Q: The target is a bacterial ubiquitin Mut7-C domain-containing protein: MQIFLKSGGNLRAMLKPDVDYYTRKIEFDGQQTISEILKAISIDSRYVAFIYVDGKVKDFSYVPSDGQTITLQPPVSGG

The starting binder is a nanobody, numbered sequentially along its chain: DVQLVESGGGLVQPGGSLRLSCAASESLYSIISVAWYRQGPGEQRELVAVIALDGTAVYADSVKGRFTISRDNAKNMVYLLMSNLRPEDTAVYYCNRMTGGPWGQGTQVTVSS

Predicted structure:
Amino acid sequence: MQIFLKSGGNLRAMLKPDVDYYTRKIEFDGQQTISEILKAISIDSRYVAFIYVDGKVKDFSYVPSDGQTITLQPPVSGG
Amino acid sequence: DVQLVESGGGLVQPGGSLRLSCAASESLYSIISVAWYRQGPGEQRELVAVIALDGTAVYADSVKGRFTISRDNAKNMVYLLMSNLRPEDTAVYYCNRMTGGPWGQGTQVTVSS
Repeated sequence: MQIFLKSGGNLRAMLKPDVDYYTRKIEFDGQQTISEILKAISIDSRYVAFIYVDGKVKDFSYVPSDGQTITLQPPVSGG
Repeated sequence: DVQLVESGGGLVQPGGSLRLSCAASESLYSIISVAWYRQGPGEQRELVAVIALDGTAVYADSVKGRFTISRDNAKNMVYLLMSNLRPEDTAVYYCNRMTGGPWGQGTQVTVSS
């Protein structure tokens, strides 16, 4: 299974994009939640404010389908 | 872990307003995003709104323009202000940290004339 994680802002550098400027391809076996995928690539969920798939907001328990693009948005300003 | 406790539900007439509260057991300054969910009779639980630490909010299409999520980090409270309520908004409402569970008791909102 493969998915595409997309992010800009402060999260982009931690994402280490490899497909294009904003996007990293992640390959893994079986079904994984967003939480598990982030842990596997050493991204702490504390850096993620919103999760979007197909323009709809999701939570950390969402299990992506093969080929999906998952947009991660970090917190904007503040603390 | 952090406990989030829902309250403020009740019976309200169509077109009415109600504010739900979500009390956190730890400082909200350490919680990046808080979400409200709801589950209507015979329905699956759905994500309704999310608010980030800086106050930026996102809503499900079904509630945009009617619901407002807010947070008071100093008081460890998250709120859901529901306006122009409809019978289809009848549900048990839950809050958590976008983890999709585990669920608290929730708070019942019933919209009926």

All structures and binding effects here are computed, not measured.

Trial 1 makes A57->T in the binder's CDR2. What happens?

A: Predicted binding is reduced. The alanine has no lasting target contact, and threonine only grazes target F50, while binder M98 loses touch with target I51. The starting design remains the current lead.

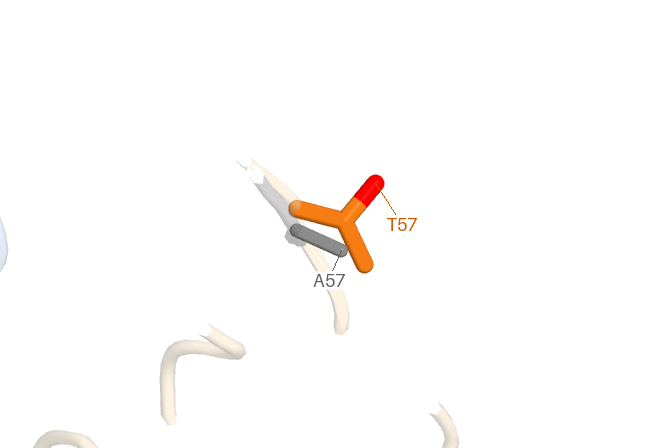
A57->T, with no target residue near enough to draw; close-ups show old side chains in gray, new ones in orange and target residues in blue. The close-ups each come from a single predicted structure, whose polar contacts are dashed; the text follows the consensus of the predictions, so the two can differ.

Q: Trial 2 moves to CDR1. What does S33->N do?

A: Computed binding goes down. Serine hydrogen-bonds to the backbone of target A49, and asparagine also reaches that of V48. However, binder I32 comes away from A49, which may outweigh the added bond.

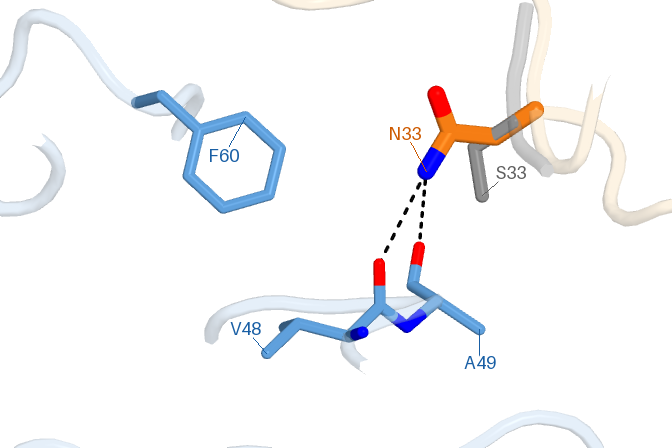
S33->N beside target V48, A49 and F60.

Q: And G100->K in CDR3, for trial 3?

A: It is less likely to bind, by the model. Glycine only skims target D59 and S61, whereas lysine hydrogen-bonds to S45 and rests against F60. Binder T99 gains contact with target D59 and S61, but binder M98 loses target I51. New contacts alone evidently guarantee little.

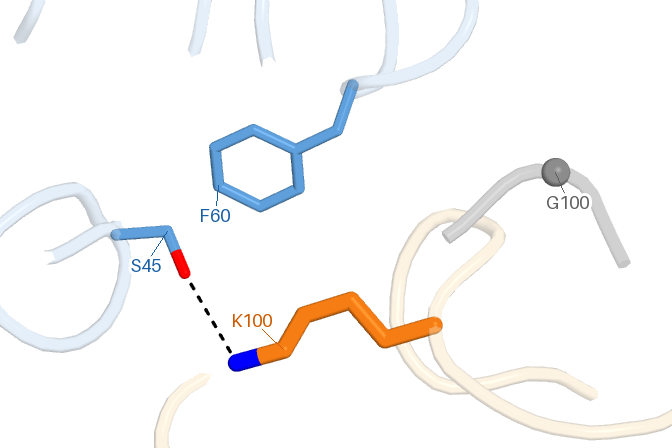
G100->K with target S45 and F60, the old binder laid onto the new pose.

Q: Trial 4 makes M98->Y, also in CDR3. How does it fare?

A: Predicted binding is improved, and this becomes the current lead. Methionine touches target I51, D59 and F60; tyrosine covers A49, F50 and K58 as well. It hydrogen-bonds to the backbone of I51 and K58, though a main-chain bond to F60 disappears. Binder T99 also settles against target S45 and F60. A broad ring with a polar tip seems to suit this mix of hydrophobic surface and exposed backbone.

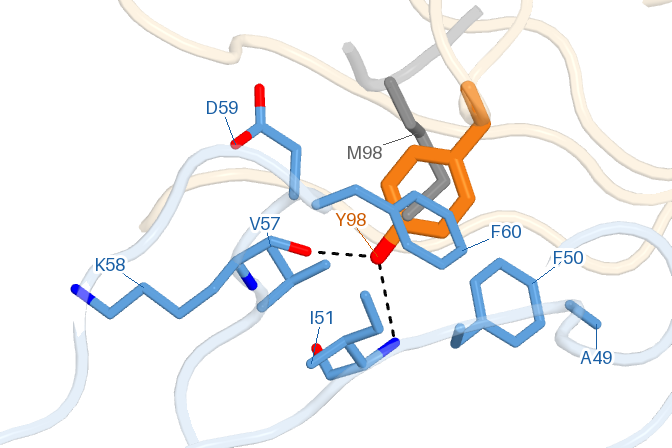
M98->Y among target A49 to I51 and V57 to F60.

Q: What about Y98->H in trial 5?

A: Computed binding goes down sharply. The model cannot place the binder reliably, so there are no new contacts to interpret. Histidine's smaller, more polar ring probably cannot span the site as tyrosine does.

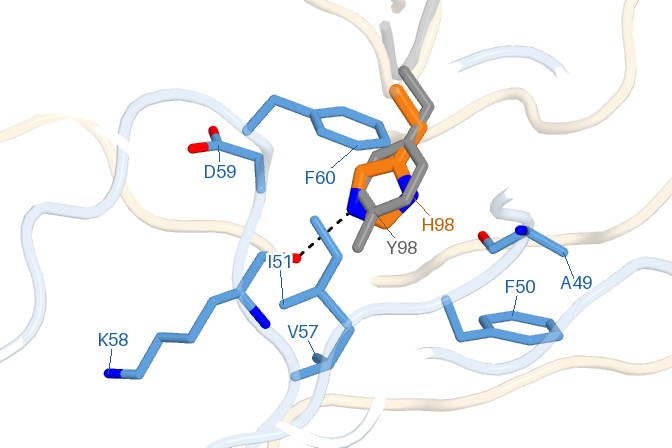
Y98->H with target residues including I51, K58 and F60.

Q: And Y98->G in trial 6?

A: Predicted binding is greatly reduced, again without a trustworthy pose. Glycine removes both ring and hydroxyl, presumably leaving the site unfilled. Tyrosine stays.

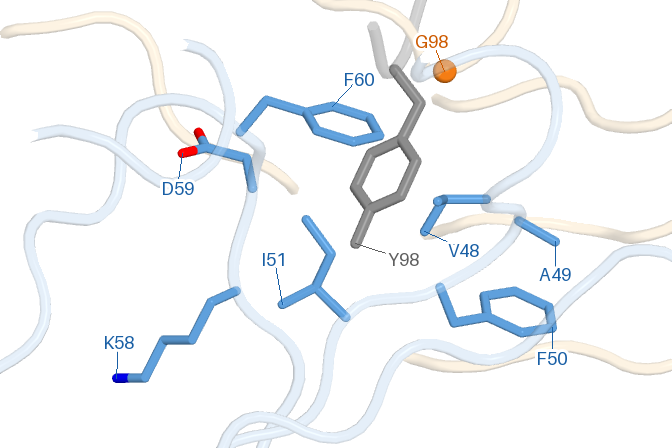
Y98->G with target V48 to I51 and K58 to F60.

Q: Trial 7 makes T56->Q in CDR2. What follows?

A: Computed binding goes up, and the substitution is kept. Like threonine, glutamine lies against target F50, but it also hydrogen-bonds to target Q73. Its extra length plausibly brings a polar partner within reach at no cost to packing.

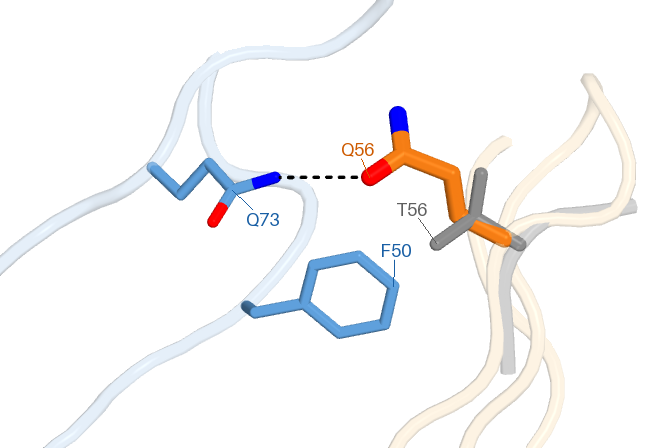
T56->Q beside target F50 and Q73.

Q: How does G100->Q do in trial 8?

A: Predicted binding is reduced. In the current lead this glycine has no persistent target contact, and glutamine adds a hydrogen bond to target D59. The contacts do not explain the decline.

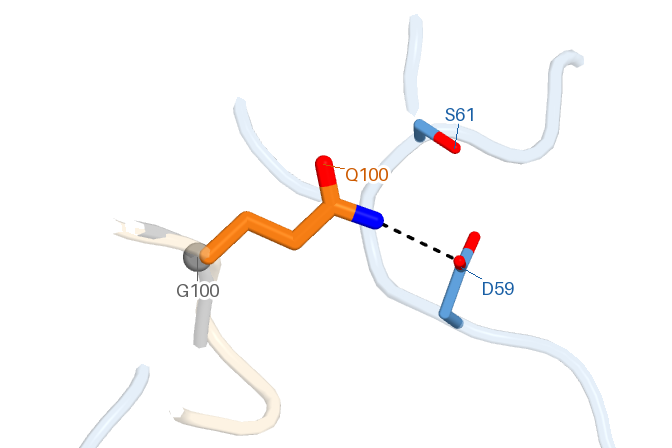
G100->Q near target D59 and S61.

Q: Trial 9 combines Q56->R in CDR2 with Y98->M and G101->R in CDR3. What is the result?

A: The design is far less likely to bind, by the model. R56 stays on target F50 but trades the Q73 bond for backbone bonds to P74 and P75. M98 retains only the packing with target I51, D59 and F60, and position 101 engages nothing before or after. Binder L47 shifts from target K58 to D59, and binder T99 leaves target S45. Losing tyrosine is a likely cause, though this trial does not isolate it.

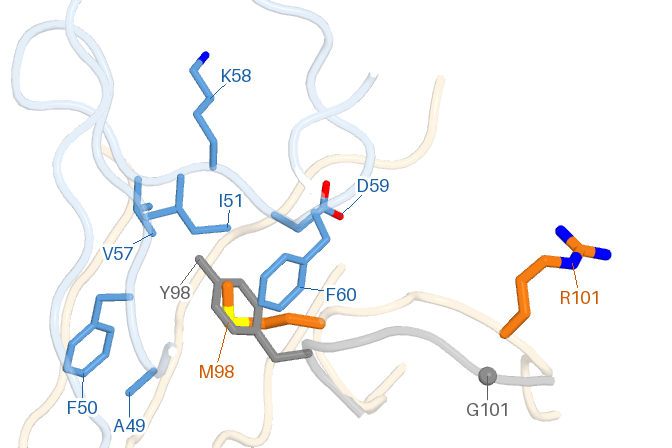
Y98->M and G101->R, with target residues including I51, D59 and F60.

Q: Trial 10 joins I32->V in CDR1 with T99->G and G100->Q in CDR3. How does that compare?

A: Predicted binding is improved, and all three enter the current lead. V32 keeps isoleucine's contacts with target A49 and P75 and adds R46. G99 gives up threonine's packing against target S45 and F60, while Q100 now hydrogen-bonds to S45 and leans on F60. Binder Y98 loses target A49 but gains a main-chain bond with F60. Glycine may let the loop seat glutamine differently than in trial 8, although no single substitution can take the credit.

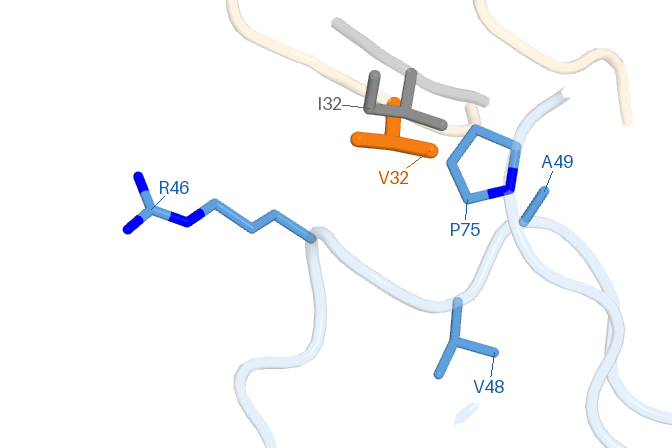
I32->V with target R46, V48, A49 and P75.

Q: What does V32->I alone do in trial 11?

A: Predicted binding is essentially unchanged, and valine stays. Both side chains meet target R46, A49 and P75, which suggests that the preceding gain comes mainly from the CDR3 pair.

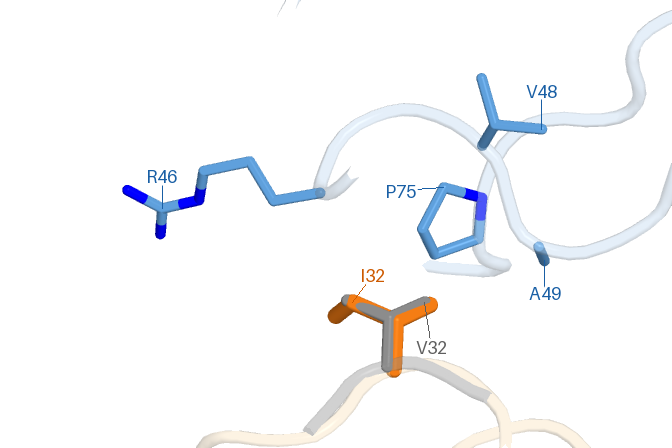
V32->I with target R46, V48, A49 and P75.

Q: Trial 12 makes V58->M in CDR2, plus Y98->F and Q100->N. What happens?

A: Computed binding goes down steeply. M58 keeps target F50 and V57 but loses Y52. F98, lacking the hydroxyl, loses its packing with target I51 and the bonds to the I51 and K58 backbone. N100 preserves glutamine's contacts and adds a bond to target S35. Elsewhere, binder L47 leaves target K58, binder Q56 loses target Q73, and a salt bridge from binder D61 to target K56 breaks. The hydroxyl may matter, but its share cannot be separated.

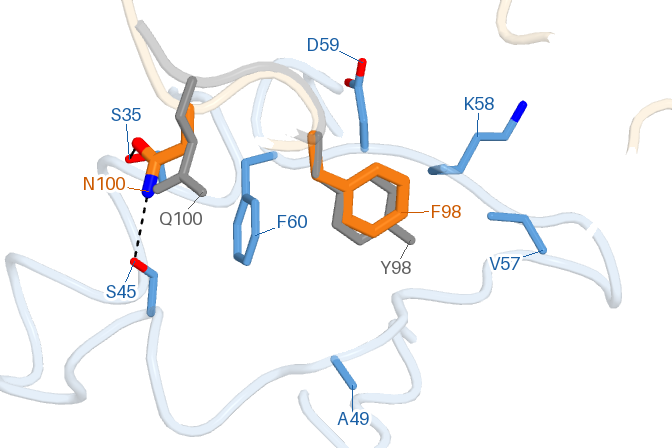
Y98->F and Q100->N, with target residues including S35, S45, K58 and F60.

Q: And V32->H, V58->P and Q100->G together in trial 13?

A: Predicted binding is strongly reduced. H32 merely brushes target R46, giving up A49 and P75, and G100 loses target S45 and F60. P58 keeps valine's partners, though proline could strain the backbone. Binder Y98 loses its I51 packing and main-chain bond to F60 on the target. New contacts from binder D54 to target P75 and V76 apparently do not offset these scattered losses.

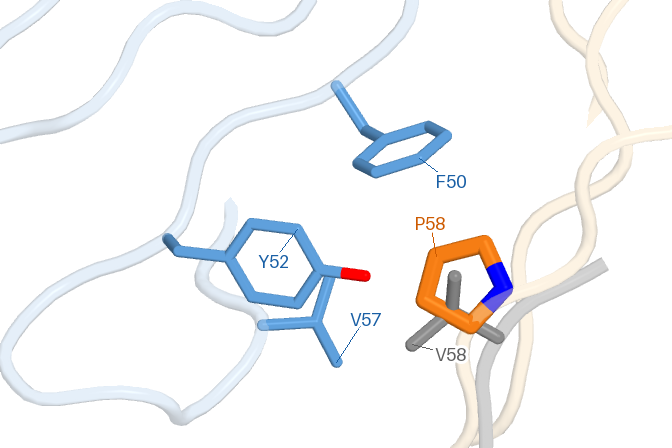
V58->P beside target F50, Y52 and V57.

Q: Trial 14 makes A52->V in CDR2. What is the effect?

A: Computed binding goes down. Valine adds target A49 to alanine's contact with F50, and binder D54 bonds to the backbone of target V76. However, the hydrogen bond to target Q73 and the salt bridge to target K56 disappear. The added bulk may nudge the binder away from them.

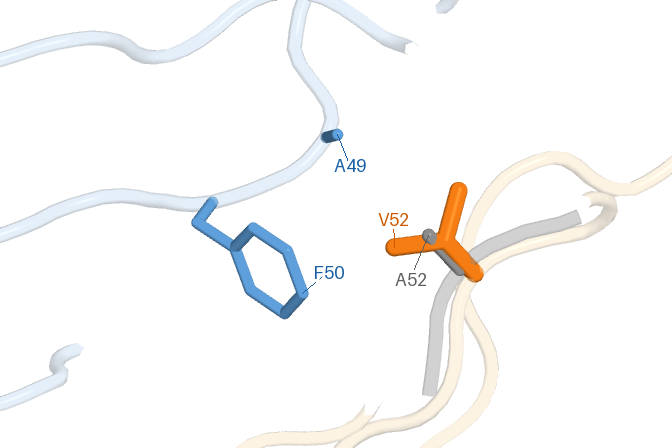
A52->V beside target A49 and F50.

Q: What of V58->I, Y98->R and Q100->A in trial 15?

A: By the model, this design is much less likely to bind. No dependable pose emerges, so contacts cannot explain it. Replacing Y98 is a suspect, given the other variants there, but the accompanying substitutions may contribute.

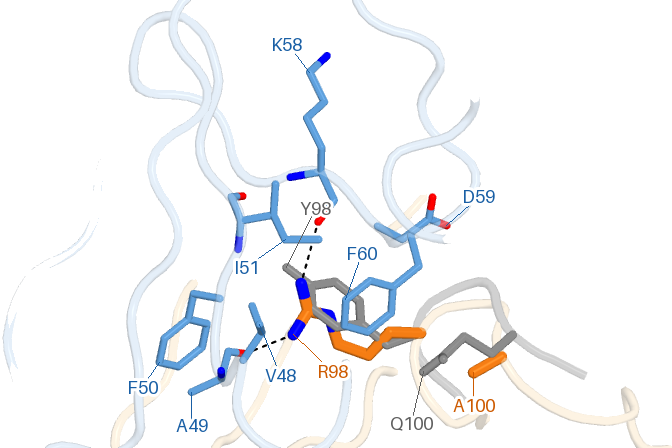
Y98->R and Q100->A, with target V48 to I51 and K58 to F60.

Q: Trial 16 makes G99->H in CDR3. How does it turn out?

A: Predicted binding is greatly reduced. Glycine lightly touches target D59, F60 and S61, whereas histidine presses against S45 and R46. Binder Q100 loses its bond to S45, and binder V32 loses R46. Binder Y98 regains target A49 but forfeits the main-chain bond to F60. Histidine seems to displace its neighbours from their partners.

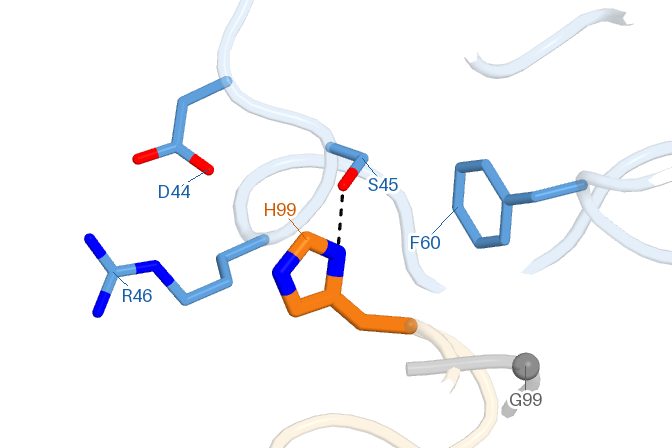
G99->H with target D44, S45, R46 and F60, the old binder laid onto the new pose.

Q: And Y59->L in CDR2, for trial 17?

A: Computed binding stays about level, and the current lead stands. Tyrosine only grazes target V57 and leucine makes no lasting contact, so this side chain appears peripheral.

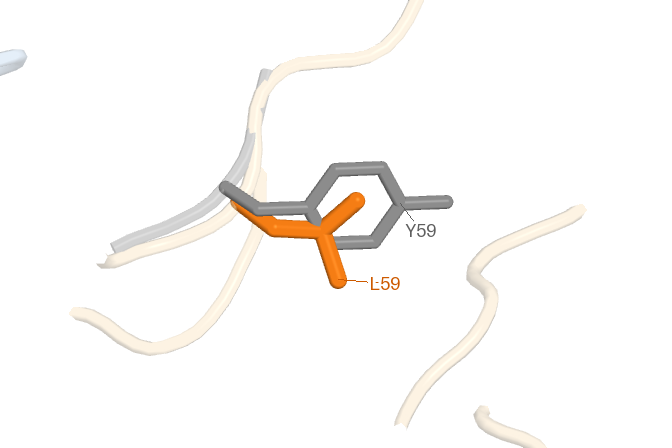
Y59->L, with no target residue close enough to draw.

Q: Which design is best overall?

A: The design from trial 10, carrying I32->V, T56->Q, M98->Y, T99->G and G100->Q. Its predicted binding is greatly improved over the start, and its interface is modelled with confidence. Its sequence is: DVQLVESGGGLVQPGGSLRLSCAASESLYSIVSVAWYRQGPGEQRELVAVIALDGQAVYADSVKGRFTISRDNAKNMVYLLMSNLRPEDTAVYYCNRYGQGPWGQGTQVTVSS

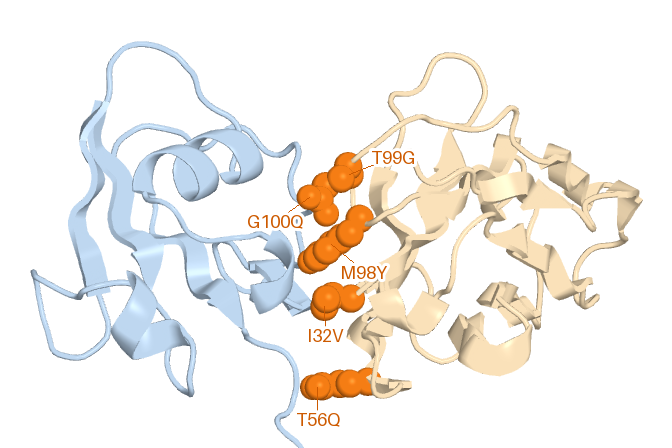
The final complex, with the target pale blue, the binder pale orange and side chains that differ from the start as orange spheres.

Q: What does this target want from a binder?

A: The predictions favor tyrosine at binder position 98, with its ring against the target's F50, I51 and K58 to F60 and its hydroxyl available to the backbone. They also favor glutamine at 56, reaching target Q73, and glycine at 99 paired with glutamine at 100, reaching target S45 and F60. Valine or isoleucine serves at 32.

Around these, the modelled interface keeps binder V50, A52 and V58 as a compact hydrophobic patch on target F50. Binder S33, Y37 and D61 supply polar links to target A49, D59 and K56, respectively.

The predictions argue against replacing Y98, enlarging S33, A52 or A57, putting histidine at 99, or lengthening 100 while threonine remains at 99. An added contact is a poor bet when it displaces existing ones.